# Nanobody variants against a PqqD family protein

The starting design was a 125-residue nanobody (VHH) modelled against a largely helical site on a PqqD family protein from Thermodesulfobacteriota. All structures and binding effects described here were computed, and none was measured.

Target sequence: MRLFKKKEAKQTLPTRTEALRCIPQKAEAANWRMTGDGDILIEYPLAIRPFFLQLASRFYPKERLPEPTRKLQLDRLGSMVWQMVDGEKNVGTIVTEFSVASGLTLQEAELSVTAFFRQLGRRGLIFMR

Starting design: QVQLQESGGGLVQAGGSLRLSCTTSGFTSSIGVLSWFRQAPGEEREFVGAIRLSDGSTDYADSVKGRFTISRDNAKNTFYLQMNSLKTEDTAVYYCAARPLFFSSTDDPELYYYWGQGTQVTVSS

Computed backbone of the complex, before any changes:
Amino acid sequence: MRLFKKKEAKQTLPTRTEALRCIPQKAEAANWRMTGDGDILIEYPLAIRPFFLQLASRFYPKERLPEPTRKLQLDRLGSMVWQMVDGEKNVGTIVTEFSVASGLTLQEAELSVTAFFRQLGRRGLIFMR
Amino acid sequence: QVQLQESGGGLVQAGGSLRLSCTTSGFTSSIGVLSWFRQAPGEEREFVGAIRLSDGSTDYADSVKGRFTISRDNAKNTFYLQMNSLKTEDTAVYYCAARPLFFSSTDDPELYYYWGQGTQVTVSS
């Protein structure tokens, strides 16, 4: 019985342990502020197709074209986690702190925080080192 | 592992009613919102309504307010979309979707991680 597989490119997704050691950092392009309710509002640039840029340039000088942005409103728990992202704490530390602060179990906190970071990462709002 | 399965779609005459079901499994306490979206051919996915799992509060798209109602049956792990006074423009594939906490917005499909396969609703005149 032959079990040798040819050298197969393994998917390079991080293991759970590797993901927990990553250090999230807020992207400079993510402008954020606290709203009157105390929750974080993030505003970030949205890529525009060249056609829409050409259309907009009919009304504005090129150097003064407004950059379109998108707004992302965090709720209280999302705002809590966002504030924990300091460029120093790794994901595992943030999960532990969030578990304590929110009352969620470590398992629930890990699932929630990692899903949240994936959504922020897809939007270019955080990156991992 | 979170799973969603829609059922209850079909053909119904305008003015009629239909109830869709979304059977759920694998929900953890980190899942905070369940929503219904719909998609007609050639169109983008459209928000229909949402229910927050923490307090049962609901929100609806303006096009369905007063006609559609979301409810849940915790004993059956099932959410319902009751559709009344149906119109031909309600014809679409209906999807249930779920997402974790952290975002206030309920109507942005990009925030939803878990999706059912969809069920067809056809409203004939």

Numbering is sequential along each chain and follows no antibody scheme. CDR3 supplied most of the starting interface. Binder F102 sat among target L77, G78, F98, S112 and F116, while binder F103 lay against target L72, L74, F116 and Q119. Main-chain hydrogen bonds joined binder F102 and S104 to target D75 and Q73, respectively. Binder L101 rested on target L77, binder Y113 met target A115 and Q119, and binder E110 formed a salt bridge with target R123. In CDR1, S29 hydrogen-bonded to target E108.

Each variant was built on the best design so far and compared with it. Mutations were carried forward only if the variant ranked higher.

## I31->N/L101->R/Y113->D

The variant I31->N/L101->R/Y113->D ranked higher than the start and became the best design so far. In CDR3, R101 exchanged the leucine's packing on target L77 for a salt bridge with target D75. Binder D113 gave up the tyrosine's contacts with target A115, but formed a salt bridge with target R118 and a hydrogen bond to target Q119. In CDR1, N31 grazed target L77 and L104, where isoleucine had made no lasting contact. Binder S30 also gained hydrogen bonds to target E108. The complementary charges plausibly helped, although no mutation was tested alone.

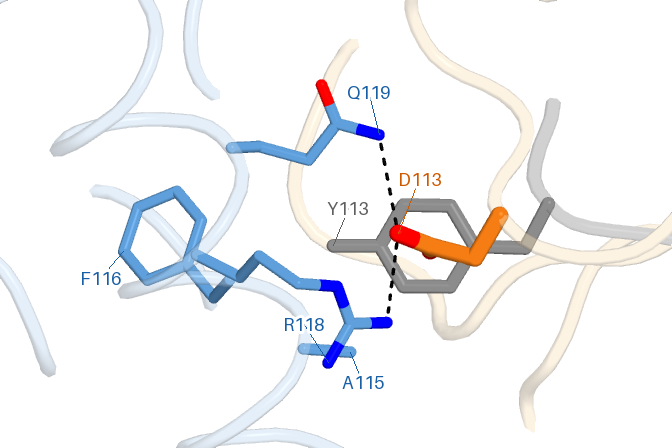
Binder Y113->D beside target A115, F116, R118 and Q119, with the old side chain in gray, the new one in orange and target residues in blue. These views use one predicted model apiece and draw its polar contacts as dashes; the discussion ignores those that don't recur across predictions.

## F103->V/S104->Y/D113->K

Combining F103->V/S104->Y/D113->K gave a large predicted loss. The nanobody could not be placed reliably, so any explanation rests on the earlier contacts. Valine removed the ring lying against target L72, L74 and F116, tyrosine added bulk beside target Q73, and lysine put a positive charge where aspartate had paired with target R118. Any of these could have contributed.

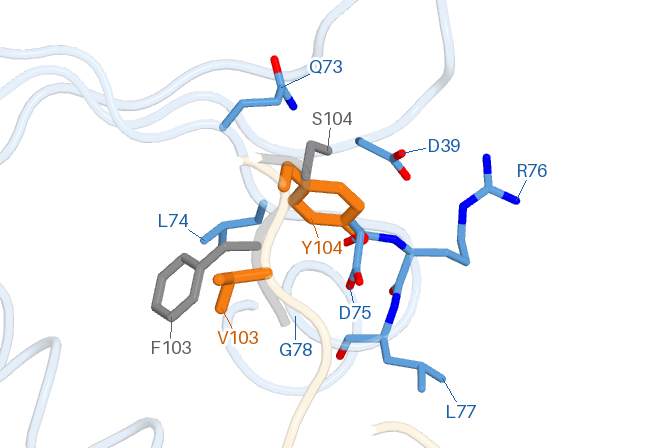
Binder S104->Y and F103->V, laid onto the earlier design's pose, with target D39 and Q73 through G78.

## E110->W

With E110->W, the modelled interface deteriorated sharply. In the best design so far, this CDR3 glutamate formed a salt bridge with target R70 and backbone hydrogen bonds to target Q119 and R123. Tryptophan kept no stable contact with the target. A carboxylate apparently suited this arginine-rich patch far better than a bulky, neutral ring.

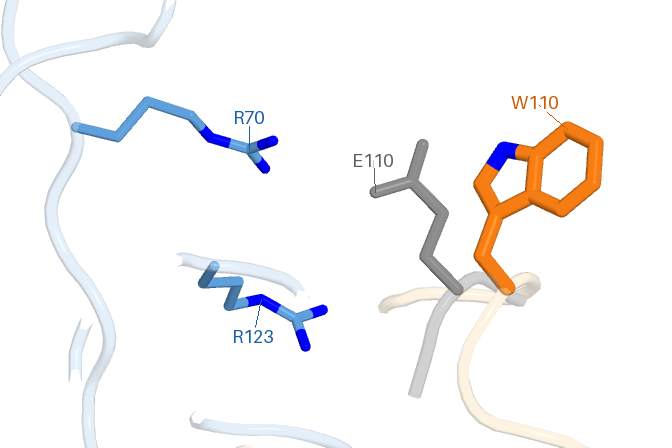
Binder E110->W with target R70 and R123.

## P100->L

P100->L left the ranking essentially unchanged and was not kept. The CDR3 proline had rested on target S112 and A115, whereas leucine lay against L111 and S112 of the same target helix. Several contacts elsewhere disappeared, including the salt bridge from binder D113 to target R118. The helix seemed to accommodate the larger side chain without net benefit.

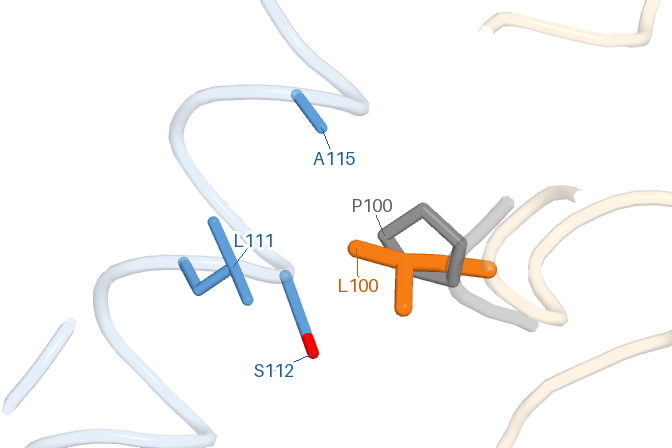
Binder P100->L with target L111, S112 and A115.

## S104->P

The S104->P variant was a much poorer predicted binder, and its position on the target was uncertain. Serine had packed against target Q73 and shared a main-chain hydrogen bond with it. Proline lacks an amide hydrogen and restricts backbone geometry, so it probably disrupted this pairing between CDR3 and the target strand.

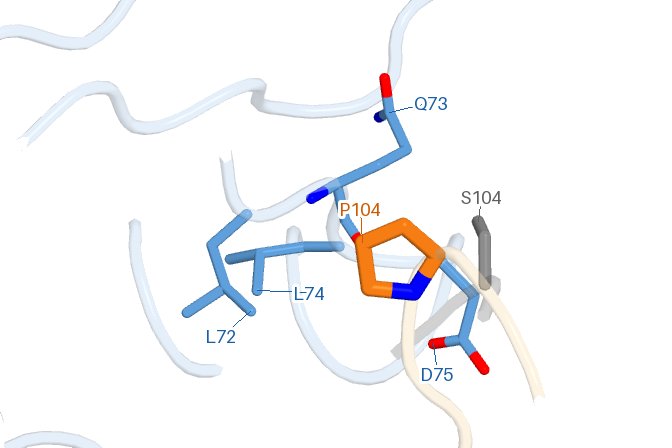
Binder S104->P, laid onto the earlier design's pose, with target L72, Q73, L74 and D75.

## N31->L/F103->W/E110->D

Together, N31->L/F103->W/E110->D ranked lower. Binder L31 lost the asparagine's faint contacts with target L77 and L104. Binder W103 kept the phenylalanine's partners and also reached target L120. Binder D110 retained the backbone hydrogen bond to target Q119 but lost the links to target R70 and R123, and binder S30 no longer bonded to target E108. Aspartate may have been too short to reach the arginines, but its effect could not be separated from those of the other mutations.

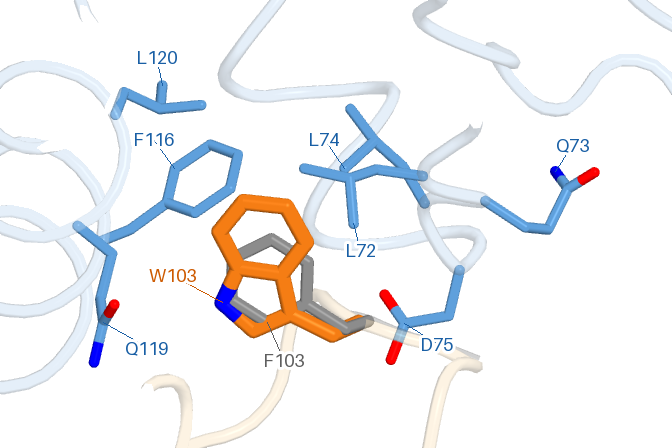
Binder F103->W with nearby target residues, including L72, L74, F116, Q119 and L120.

## R101->N/F103->L/Y114->F

The CDR3 mutations R101->N/F103->L/Y114->F were expected to hurt binding. Binder N101 only brushed target D75, with which arginine had formed a salt bridge. Binder L103 still met target L72 but no longer covered L74, F116 or Q119. Binder F114 settled on target L111, which tyrosine had touched only lightly. The lost charge pair and thinner hydrophobic packing were both plausible causes.

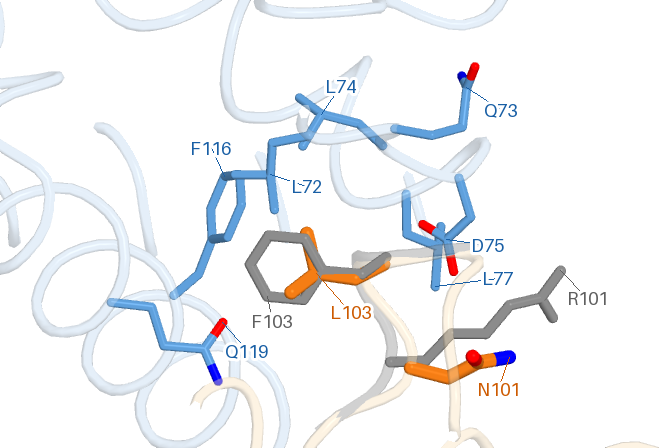
Binder F103->L and R101->N with target residues including L72, L74, D75, F116 and Q119.

## F102->W

F102->W produced a large predicted loss. Tryptophan kept the main-chain hydrogen bond to target D75 and the packing against target L77, G78, V81, F98, S112, V113 and F116. It added a hydrogen bond to the backbone of target S112, while binder D113 lost its salt bridge with target R118. These contacts did not explain the size of the loss. One possibility is that the larger ring fitted this enclosed pocket only with strain.

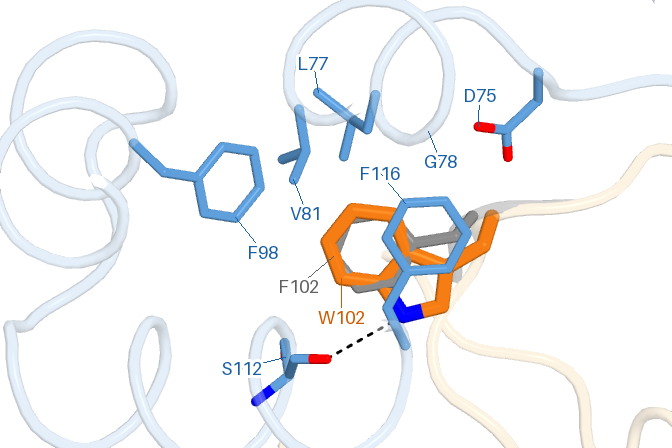
Binder F102->W among target D75, L77, G78, V81, F98, S112 and F116.

## F102->P

The F102->P variant ranked far lower, and no dependable bound arrangement emerged. Proline removed both the aromatic ring that had filled the target's hydrophobic pocket and the amide hydrogen of a residue paired with the backbone of target D75. Packing and main-chain pairing probably suffered together.

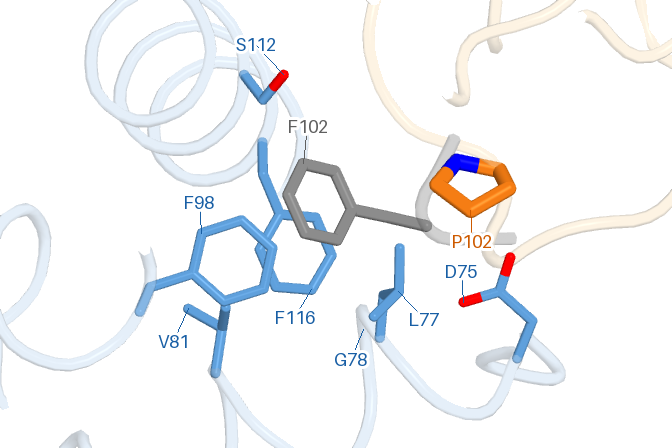
Binder F102->P, laid onto the earlier design's pose, with target D75, L77, G78, V81, F98, S112 and F116.

## S104->Q

With S104->Q the modelled interface improved, giving a new best design so far. Glutamine preserved the serine's main-chain hydrogen bond and packing with target Q73. It also hydrogen-bonded to target D39 and the backbone of target L74, and lay against target D75. Elsewhere, binder T28 came to rest on target E108. The longer polar side chain seemed to reach partners beyond serine's range while leaving the strand pairing intact.

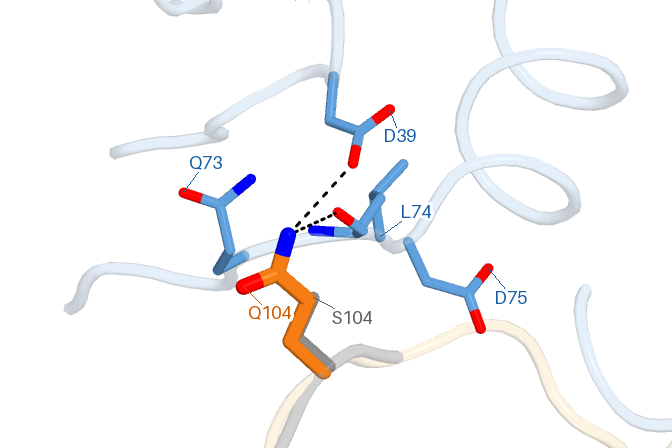
Binder S104->Q with target D39, Q73, L74 and D75.

## S30->I/F103->W/Q104->P

A large predicted loss followed S30->I/F103->W/Q104->P, and the complex could not be modelled with confidence. Binder S30 had only skimmed target L104 and E108, whereas binder F103 and Q104 had been closely engaged with the target around L72 to D75. Proline at binder position 104 had already been very unfavorable alone, which made it the likeliest cause, although the other mutations may have added to the loss.

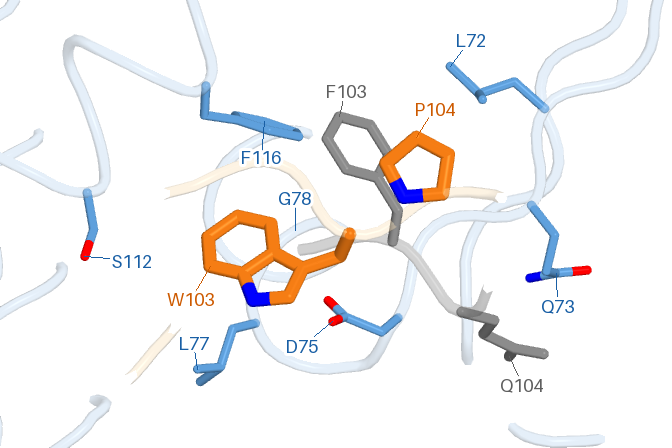
Binder F103->W and Q104->P with target residues including L72, Q73, D75 and F116.

## S30->N/R101->Y/D113->E

The variant S30->N/R101->Y/D113->E was a poorer predicted binder. Binder N30 remained as peripheral as serine. Binder Y101 traded the salt bridge with target D75 for packing on target L77, F98, L104 and S112. Binder E113 kept the aspartate's links to target R118 and Q119, and added a salt bridge with target R122 and packing on target A115. The broader contacts offered no clear explanation, though losing the charge pair with target D75 may have outweighed them.

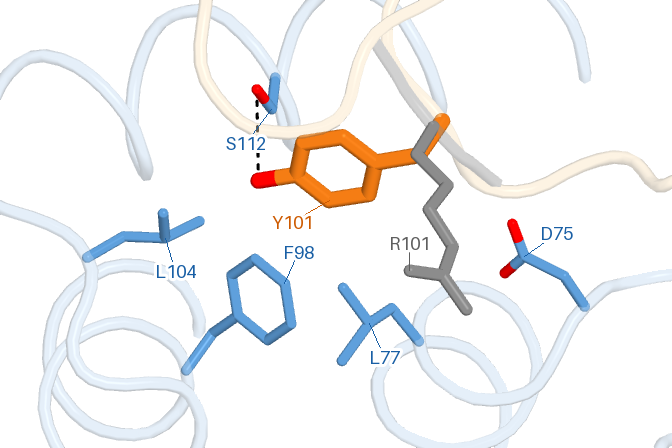
Binder R101->Y with target D75, L77, F98, L104 and S112.

## S30->V

On its own, S30->V ranked lower. The CDR1 serine had lightly touched target L104 and E108, and valine grazed only the latter. Binder T28 lost its packing on target E108, although CDR3 gained some contacts. A branched, nonpolar side chain may have shifted CDR1 unfavorably beside this acidic residue.

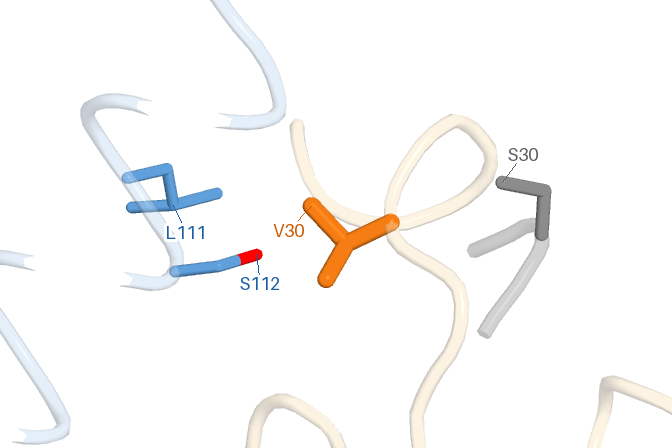
Binder S30->V, with the old binder laid onto the new pose and target L111 and S112 drawn.

## P100->N/F103->K/E110->H

The modelled interface deteriorated severely with P100->N/F103->K/E110->H, leaving no trustworthy placement of the nanobody. Asparagine replaced the proline that had rested on target S112 and A115. Lysine introduced a charge where phenylalanine had met the hydrophobic target residues L72, L74 and F116, and histidine removed the carboxylate paired with target R70. The last two changes looked chemically ill suited, but their separate effects were unknown.

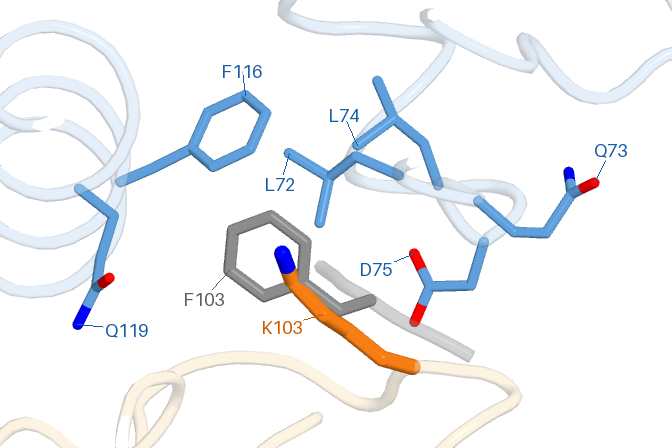
Binder F103->K, laid onto the earlier design's pose, with target L72 through D75, F116 and Q119.

## S30->I

The single mutation S30->I was expected to hurt binding. Isoleucine lost even the serine's slight contacts with target L104 and E108. Packing also disappeared between binder T28 and target E108, binder P100 and target S112, and binder R101 and target D75. As with valine, the cost seemed indirect, perhaps arising from altered loop positioning.

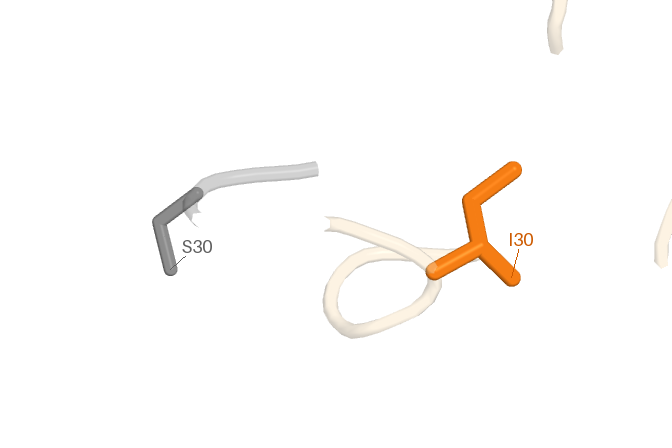
Binder S30->I, with the old binder laid onto the new pose and no target residue near enough to be drawn.

## P100->W

P100->W gave a predicted gain and was kept. Tryptophan lay against target L111 and S112, where proline had met target S112 and A115. Binder L111 regained a backbone hydrogen bond to target Q119, while binder D113 lost its salt bridge with target R118. Leucine at position 100 had reached the same partners without a gain, so the contacts alone did not explain the result. The broad indole ring may have covered the helix surface more fully.

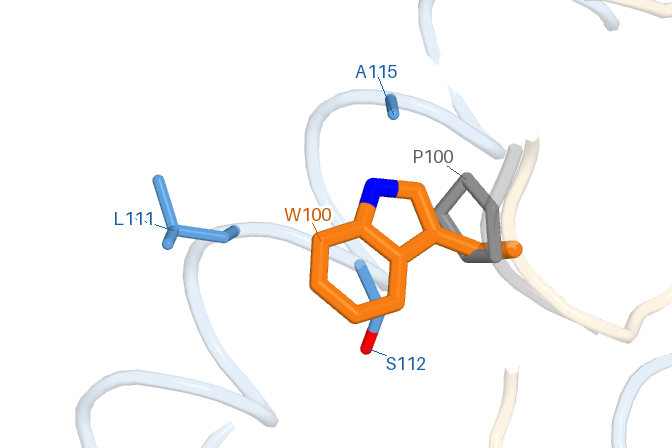
Binder P100->W with target L111, S112 and A115.

## The final design: I31->N/P100->W/L101->R/S104->Q/Y113->D

The best design overall carried I31->N/P100->W/L101->R/S104->Q/Y113->D. It ranked far higher than the start, and its interface was predicted with confidence.

Final design: QVQLQESGGGLVQAGGSLRLSCTTSGFTSSNGVLSWFRQAPGEEREFVGAIRLSDGSTDYADSVKGRFTISRDNAKNTFYLQMNSLKTEDTAVYYCAARWRFFQSTDDPELYDYWGQGTQVTVSS

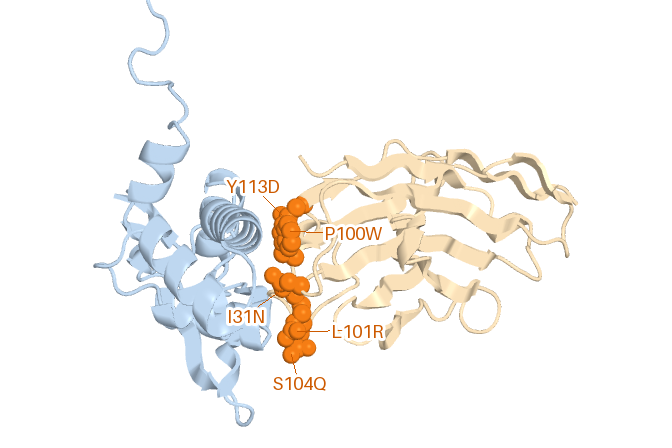
The whole final complex, with the target in pale blue, the binder in pale orange and the side chains that differ from the start as orange spheres.

## What the predictions favored

The predictions favored a CDR3 centered on two phenylalanines, with F102 in the pocket lined by target L77, F98 and F116, and F103 against target L72, L74 and F116. Both tryptophan and proline were very costly at binder position 102. Every variant altered at position 103 also ranked lower, although that position was never changed alone. Main-chain pairing with target Q73 and D75 accompanied this core. Glutamine was the preferred residue tried at binder position 104, even though its hydrogen bonds to target D39 and L74 did not persist in the final model.

Around the core, the favored binder had a broad aromatic side chain at position 100, arginine at 101 facing target D75, and glutamate at 110 near target R70 and R123. Binder N31, R101 and D113 were supported only as a group, and the salt bridge from D113 to target R118 appeared dispensable. In CDR1, a small polar serine suited position 30. The predictions argued against valine or isoleucine there, proline at binder positions 102 or 104, a larger ring at 102, and exchanging the glutamate at 110 for a bulky neutral residue.